Student: The target is the FLYWCH-type domain-containing protein from Rotaria sordida, possibly just one domain of it: MLVIDNYVFKLNKTTTTTKYYRCEHRECDVTVHTDINNVLLKTKGDHCHVIEPEKNKIRIFKQVLKERVINESTPIPKIYGEELAKMMLTLATIAILPSQREMSM

The starting design is a 72-residue minibinder: SNFAPLKEQQRIMKELVKNIDEVTPAEALSVFKKKKLPVYLFMILQAIAEPKSKKEAKEWERAAKELAALNQ

Predicted complex (target, then binder):
């Protein structure tokens, strides 16, 4: 999984020199190319959809959870609880902040 | 307790998560039954999994329910 500008990309194809990523959103044809060391080479196409911040937070949560489970000796229930709390706190912070509409009244 | 020791649980989970893109719901269920892993770890594994289709997502749900029934 690759995230650029809050858009999420899935690995589609790997060659000896290049990795090809495609936007995860259905019917979106944006692609990103990197070298084998994940250095961005180019981006092709225009997104046909708007970013989904809450969906991205859930994807980031899953990615961080996966990486911590693989790389740490921390008990898995503790990893899960910590990452869940971070995601829920972020969502609650968004709900607490005054909206632009409230400030404009 | 009928479950594997905690460090064995963690070792198995680490290996499953490393290979999660290649693990099917049926394979995960088989490992959990054979190695005596608790349902809550299966639910965490399910949360990490990214099913390729709605059908596969339902297979994950079915596997979790089957494991829960066995652990009652």
């Amino acid at each position: 999984m690759l995230v650029i500008d809050n858009y999420v990309f899935k690995l589609n194809k790997t060659t000896t020199t290049t990795k090809y990523y495609r936007c995860e959103h259905r019917e979106c044809d944006v692609t990103v190319h990197t070298d084998i060391n994940n250095v961005l080479l180019k981006t092709k196409g225009d997104h046909c959809h708007v970013i989904e911040p809450e969906k991205n937070k859930i994807r980031i949560f899953k990615q961080v959870l996966k990486e911590r489970v693989i790389n740490e000796s921390t008990p898995i229930p503790k990893i899960y609880g910590e990452e869940l709390a971070k995601m829920m706190l972020t969502l609650a912070t968004i709900a607490i902040l005054p909206s632009q509409r409230e400030m404009s009244m | 307790s009928n479950f594997a020791p905690l460090k064995e649980q963690q070792r198995i989970m680490k290996e499953l998560v490393k290979n999660i893109d290649e693990v099917t719901p049926a394979e995960a269920l088989s490992v959990f039954k054979k190695k005596k892993l608790p349902v809550y770890l299966f639910m965490i594994l399910q949360a990490i999994a990214e099913p390729k289709s709605k059908k596969e997502a339902k297979e994950w749900e079915r596997a979790a329910k089957e494991l829960a029934a066995l652990n009652q």

Where do they meet?

Tutor: The binder's first and third helices cover a helical patch of the target, including Lys62, Leu65, Lys66, Val69, Ile70, Ile76, Pro77 and Tyr80, and the loop from Glu72 to Pro75. All structures and binding outcomes here are computed, and none has been measured.

Student: Is binding gained or reduced by changing the binder's tyrosine 40 to lysine?

Tutor: Gained, by prediction. Tyr40, in helix 3, rests on target Pro77, whereas lysine has no lasting contact. Binder Leu41 now meets Pro77, and binder Lys14 hydrogen-bonds to the backbone of target Glu72, so losing the ring may let the helices settle closer. This becomes the current lead.

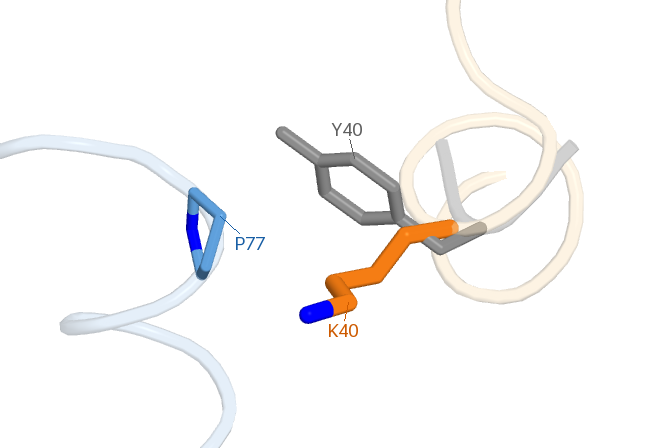
Tyrosine 40 to lysine near target Pro77, with the old side chain gray, the new one orange and the target blue. Throughout, dashed lines are the polar contacts of just the one model drawn; the discussion ignores those that don't recur across predictions.

Student: Is it correct that lysine 58 to alanine outperforms the current lead?

Tutor: Incorrect; predicted performance is on par. Neither side chain at this helix 4 position engages the target, and Lys58 stays.

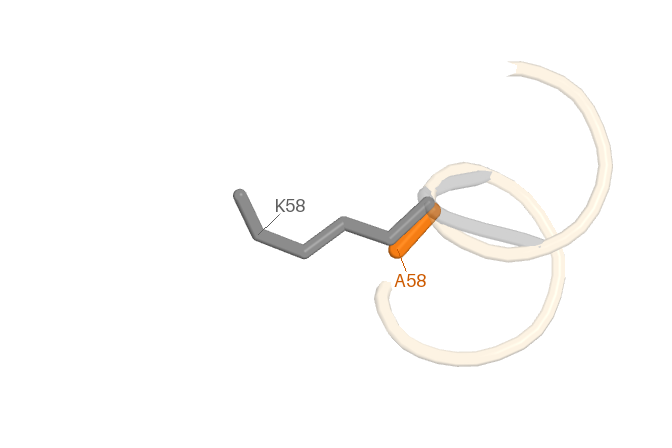
Lysine 58 to alanine, with no target residue close enough to draw.

Student: Do glutamine 10 to tyrosine, isoleucine 44 to leucine, alanine 47 to leucine and glutamate 50 to lysine together strengthen binding?

Tutor: No, predicted binding gets much weaker, with no reliable placement on the target. In the current lead, Gln10 hydrogen-bonds to the backbone of target Thr74 and Ile76, and Ile44 sits against target Ile76 and Tyr80. Ala47 only grazes the target, and Glu50 has no stable contact. Disturbing the first two could be costly, but no single replacement can be blamed.

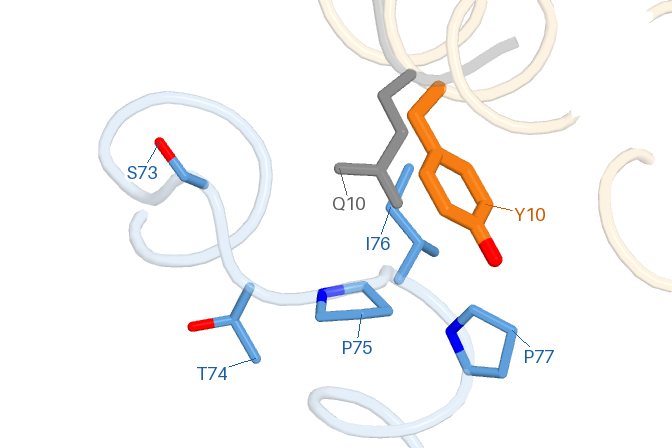
Glutamine 10 to tyrosine beside target residues Ser73 to Pro77.

Student: Should I expect isoleucine 48 to leucine to leave binding intact, or change it?

Tutor: Expect it to stay intact. In helix 3, leucine keeps isoleucine's contacts with target Leu65 and Lys66 and also reaches Lys62. A similarly sized hydrophobic side chain apparently serves equally well, and Ile48 stays.

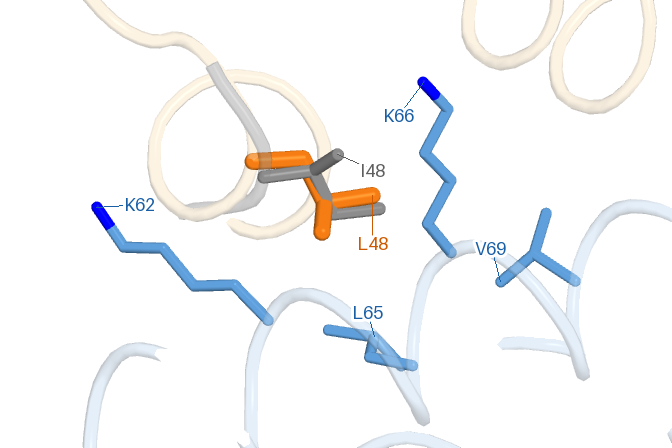
Isoleucine 48 to leucine among target Lys62, Leu65, Lys66 and Val69.

Student: Any binding penalty from combining methionine 13 to valine, alanine 47 to valine, glutamate 50 to aspartate and asparagine 71 to glutamine?

Tutor: None; it's a predicted bonus. Val13 keeps methionine's contact with target Ile76. Val47 leans on target Lys62, which alanine only brushed, and Asp50, in a loop, forms a salt bridge to that lysine which glutamate lacked. Position 71 makes no contact either way. Engaging Lys62 plausibly helps, though the credit belongs to the group. All four carry into the current lead.

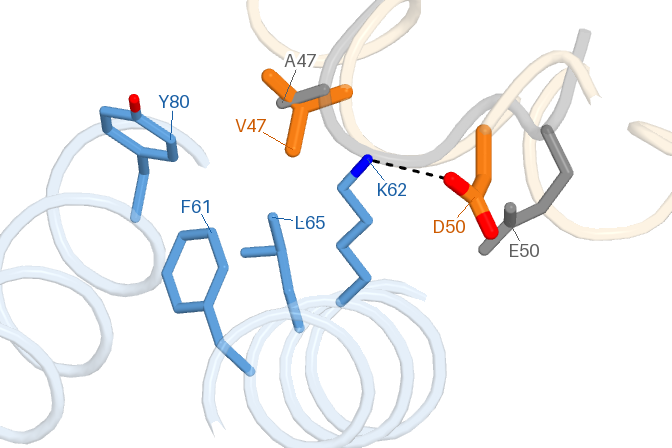
Alanine 47 to valine and glutamate 50 to aspartate near target Phe61, Lys62, Leu65 and Tyr80.

Student: Characterise the joint effect of glutamine 10 to methionine, isoleucine 20 to aspartate, valine 47 to tryptophan and isoleucine 48 to glutamine.

Tutor: Very unfavourable: predicted binding suffers badly, and the binder's position becomes uncertain. Methionine lacks Gln10's hydrogen-bonding amide, tryptophan may crowd target Lys62, and glutamine puts a polar group by target Leu65. Aspartate adds charge where Ile20 skimmed target Lys66. Their effects can't be separated, and none is kept.

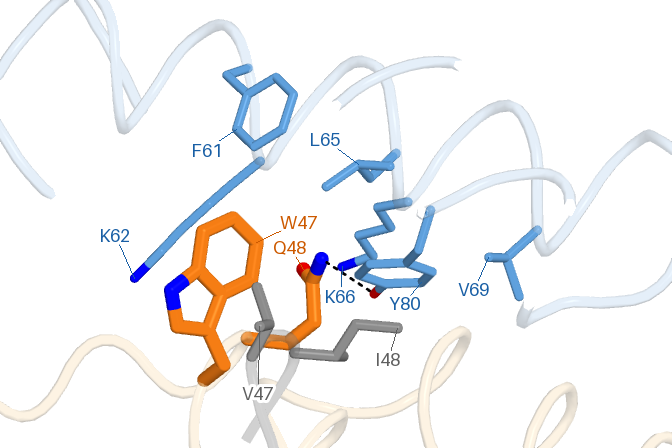
Valine 47 to tryptophan and isoleucine 48 to glutamine near target Lys62, Leu65, Lys66 and Tyr80.

Student: Is binding gained or reduced with valine 17 to alanine?

Tutor: Neither; it's predicted to be about unchanged. Val17, in helix 1, nestles against target Lys66, Val69 and Ile70, which alanine hardly reaches. New contacts from binder Val47 to target Leu65 and binder Ile48 to target Val69 may compensate. Val17 stays.

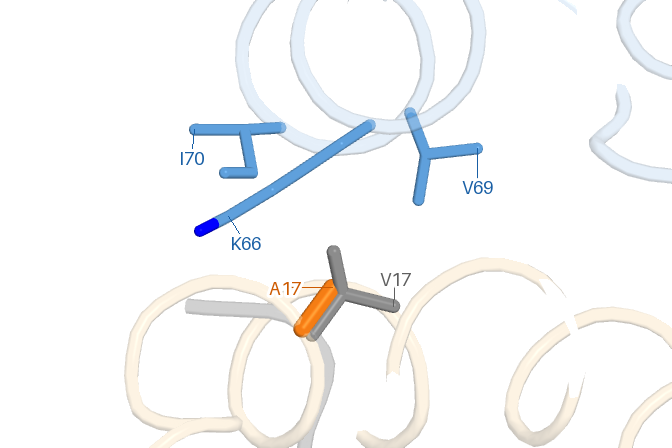
Valine 17 to alanine facing target Lys66, Val69 and Ile70.

Student: Does a design with lysine 14 to methionine, valine 17 to methionine, leucine 41 to alanine and isoleucine 48 to alanine outperform the current lead?

Tutor: It underperforms by a wide margin in the predictions, with no dependable binding arrangement. Methionine can't make Lys14's hydrogen bond to target Glu72, and Met17 is longer than valine. The alanines shrink side chains that covered target Ile76, Pro77, Leu65 and Lys66. Any of these could contribute, and all are dropped.

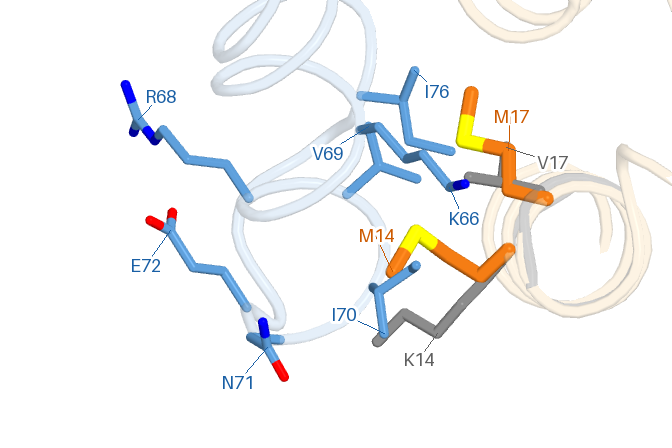
Valine 17 to methionine and lysine 14 to methionine, overlaid on the earlier pose near target Lys66, Val69, Ile70 and Glu72.

Student: Does isoleucine 48 to phenylalanine strengthen binding?

Tutor: No, modelled binding gets weaker. The ring still contacts target Leu65 and Lys66, but binder Asp50 loses its hold on target Lys62, salt bridge included. The extra bulk may displace the neighbouring loop, and Ile48 remains.

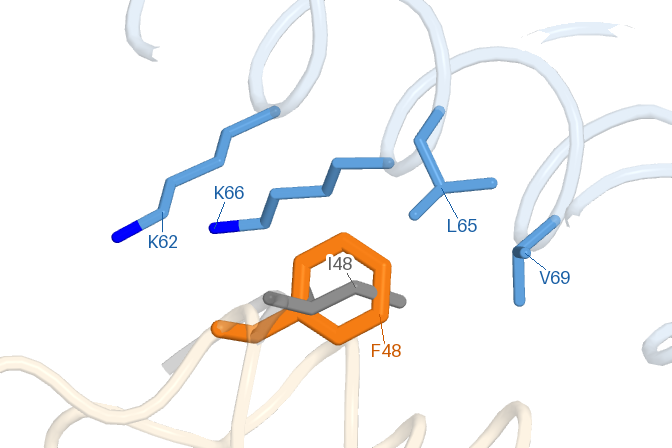
Isoleucine 48 to phenylalanine among target Lys62, Leu65, Lys66 and Val69.

Student: Should I expect isoleucine 44 to aspartate to leave binding intact, or change it?

Tutor: Expect a large change for the worse. In helix 3, aspartate keeps the contact with target Tyr80 but loses Ile76. Binder Val47 also meets Tyr80, yet a charge is probably costly on this hydrophobic surface. Ile44 stays.

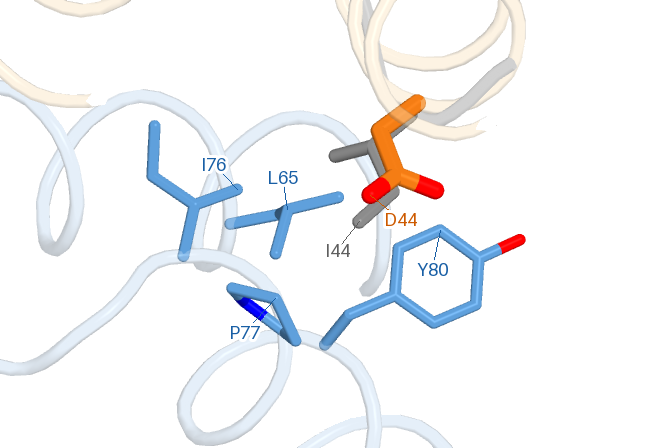
Isoleucine 44 to aspartate near target Leu65, Ile76, Pro77 and Tyr80.

Student: Any penalty from isoleucine 44 to phenylalanine?

Tutor: Yes, a large predicted penalty, so it isn't kept. The ring reaches target Leu65 and Val69 as well as Ile76 and Tyr80, while binder Leu41 leaves target Pro77 and helix 1 picks up contacts. The contacts alone don't explain the loss; perhaps the ring forces a poorer overall fit.

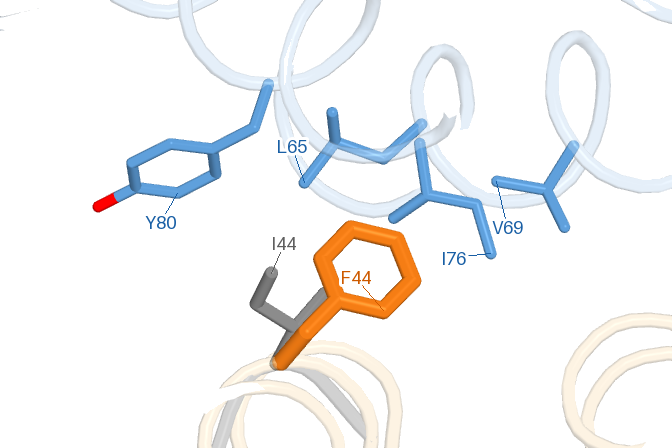
Isoleucine 44 to phenylalanine amid target Leu65, Val69, Ile76 and Tyr80, with the old binder overlaid on the new pose.

Student: Characterise the effect of valine 17 to tyrosine.

Tutor: Strongly unfavourable: computed binding suffers. Tyrosine keeps target Lys66 and Ile70 but loses Val69. Binder Lys14 shifts from Ile70 to Val69, and binder Asp50 loosens against target Lys62 while gaining a salt bridge to Lys66. Since alanine is tolerated, space seems to be the limit here. Val17 remains.

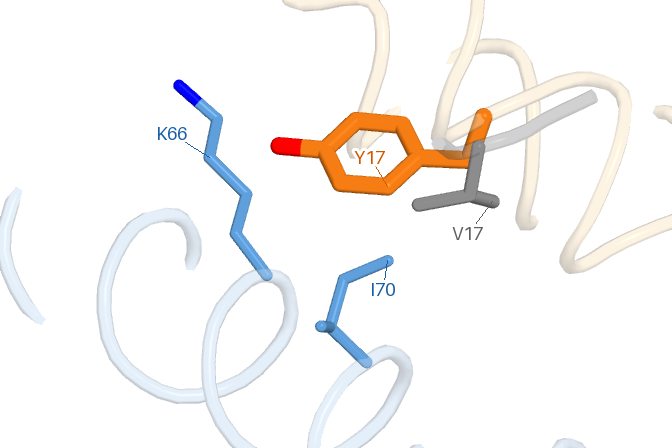
Valine 17 to tyrosine beside target Lys66 and Ile70, with the old binder overlaid on the new pose.

Student: Is binding gained or reduced with aspartate 21 to serine?

Tutor: Neither, according to the predictions. This helix 1 position has no persistent target contact before or after, so its charge seems dispensable. The current lead stands.

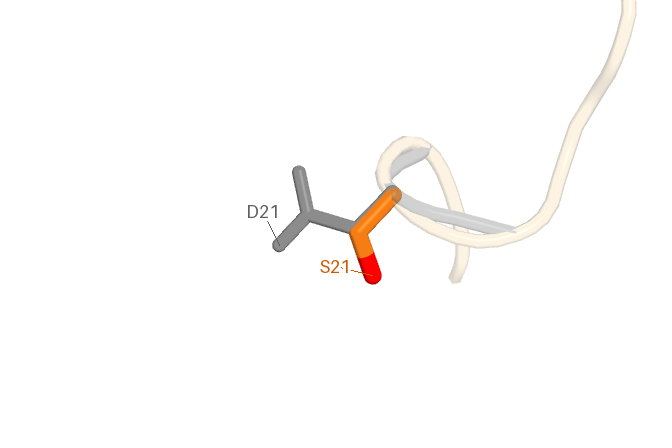
Aspartate 21 to serine, with the old binder overlaid on the new pose and no target residue near enough to draw.

Student: Is it correct that aspartate 21 to glutamate outperforms the current lead?

Tutor: Incorrect; modelled performance is on par. The longer acid just reaches target Lys66, apparently too lightly to matter. Asp21 stays.

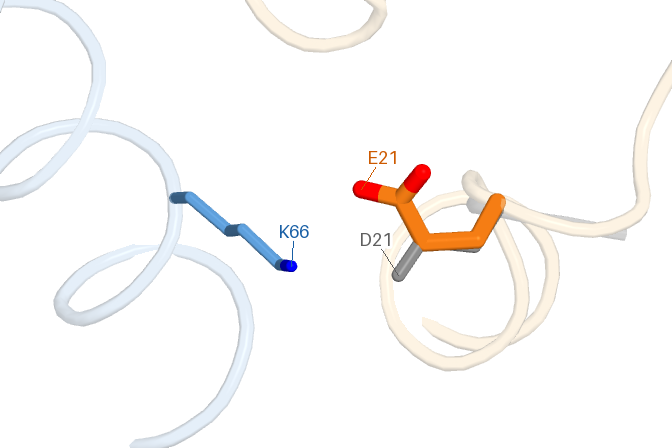
Aspartate 21 to glutamate near target Lys66.

Student: Does isoleucine 44 to asparagine strengthen binding?

Tutor: No, predicted binding gets far weaker, and it is set aside. As with aspartate, target Ile76 is lost, Tyr80 is kept, and binder Val47 moves onto Tyr80. Asparagine is neutral, so lost hydrophobic packing is a likelier common cause than charge alone.

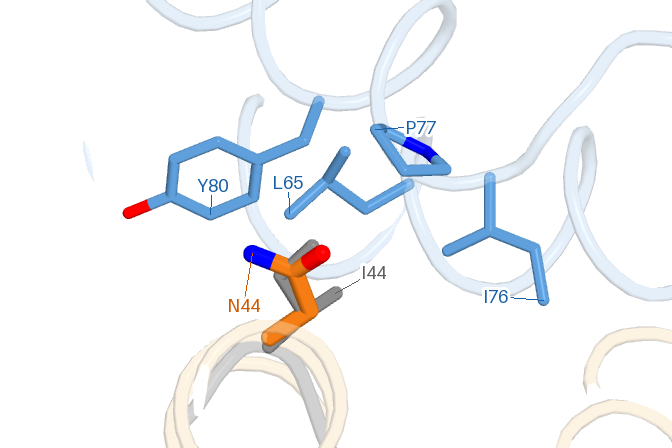
Isoleucine 44 to asparagine near target Leu65, Ile76, Pro77 and Tyr80.

Student: Should I expect isoleucine 48 to serine to leave binding intact, or change it?

Tutor: Expect it to get much worse. Serine touches target Lys66 but not Leu65, and binder Leu41 loses target Pro77. Binder Val47 reaching Leu65 and binder Met43 reaching target Tyr80 don't make up for it. Serine seems too small and polar, so Ile48 stays.

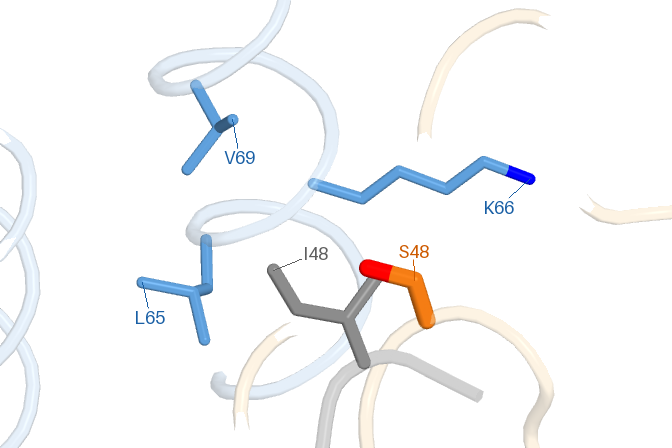
Isoleucine 48 to serine facing target Leu65, Lys66 and Val69.

Student: Any penalty from isoleucine 44 to lysine?

Tutor: Yes, a predicted penalty, though milder than with aspartate or asparagine. Lysine keeps target Tyr80 and trades Ile76 for Pro77, which binder Leu41 loses. Its long carbon chain may soften the loss, as may a new salt bridge from binder Asp21 to target Lys66. Ile44 remains.

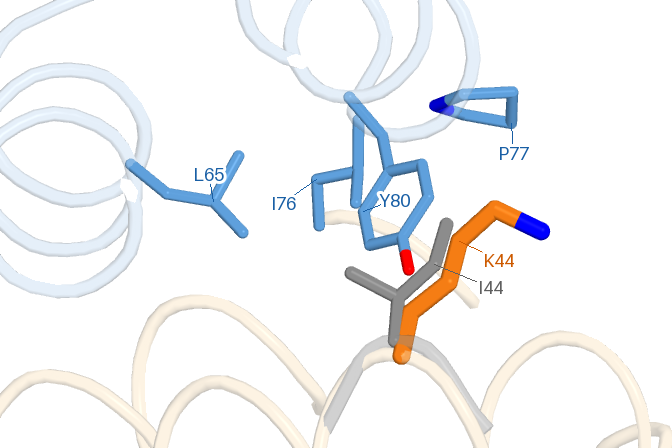
Isoleucine 44 to lysine near target Leu65, Ile76, Pro77 and Tyr80.

Student: Characterise the effect of lysine 7 to alanine.

Tutor: Neutral: predicted binding is essentially unaltered. Neither residue at this helix 1 position holds the target. Binder Gln10 adds a hydrogen bond to the backbone of target Ser73, without evident benefit. Lys7 stays.

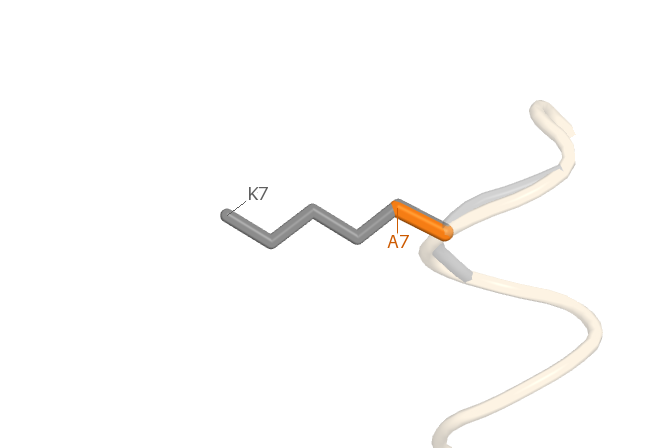
Lysine 7 to alanine, with the old binder overlaid on the new pose and no target residue within drawing range.

Student: Is binding gained or reduced with glutamine 10 to glutamate?

Tutor: Neither; computed binding is about the same. Glutamate still lies against target Pro75 and Ile76 and hydrogen-bonds to the Ile76 backbone. The bond to target Thr74 goes, as does binder Lys14's contact with target Ile70, so neither appears essential. Gln10 stays.

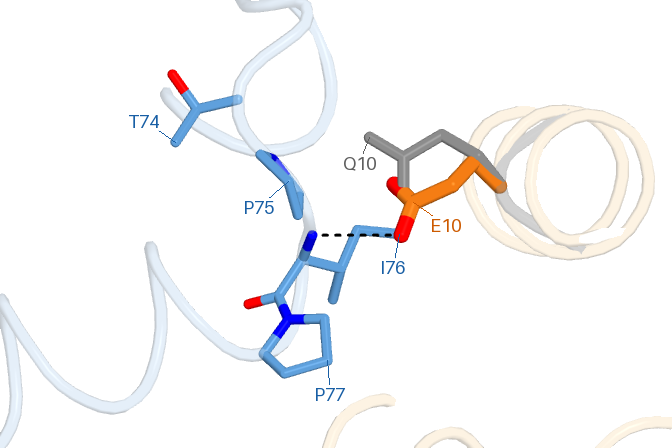
Glutamine 10 to glutamate beside target Thr74, Pro75, Ile76 and Pro77, with the old binder overlaid on the new pose.

Student: Which design is best overall?

Tutor: The one with Lys40, Val13, Val47, Asp50 and Gln71. It is predicted to bind far better than the start, with a confidently modelled interface: SNFAPLKEQQRIVKELVKNIDEVTPAEALSVFKKKKLPVKLFMILQVIADPKSKKEAKEWERAAKELAALQQ

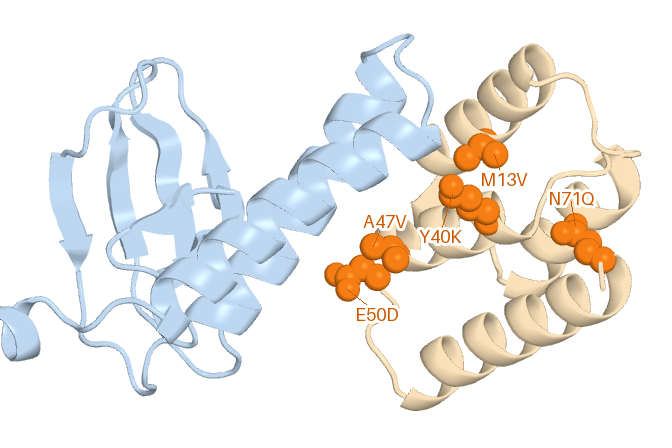
The final complex, with the target pale blue, the binder pale orange and side chains that differ from the start as orange spheres.

Student: So what does this target want from a binder?

Tutor: The predictions favour medium-sized hydrophobic side chains on helix 3: isoleucine at 44 against target Ile76 and Tyr80, and isoleucine or leucine at 48 against target Leu65 and Lys66. Binder Leu41 adds packing on target Ile76 and Pro77, and lysine is preferred to tyrosine at 40.

On helix 1, they favour a small residue at 17 and accept glutamine or glutamate at 10 to bond with the target's backbone, while binder Lys14 reaches the backbone of target Glu72. Binder Val47 and Asp50 engage target Lys62, though their benefit appears only within a group of replacements. Binder positions 7, 21 and 58 seem to matter little.

The predictions disfavour aromatic rings at 17, 44 and 48, polar or charged side chains at 44, and serine at 48. A close hydrophobic fit appears to matter more than touching extra target residues.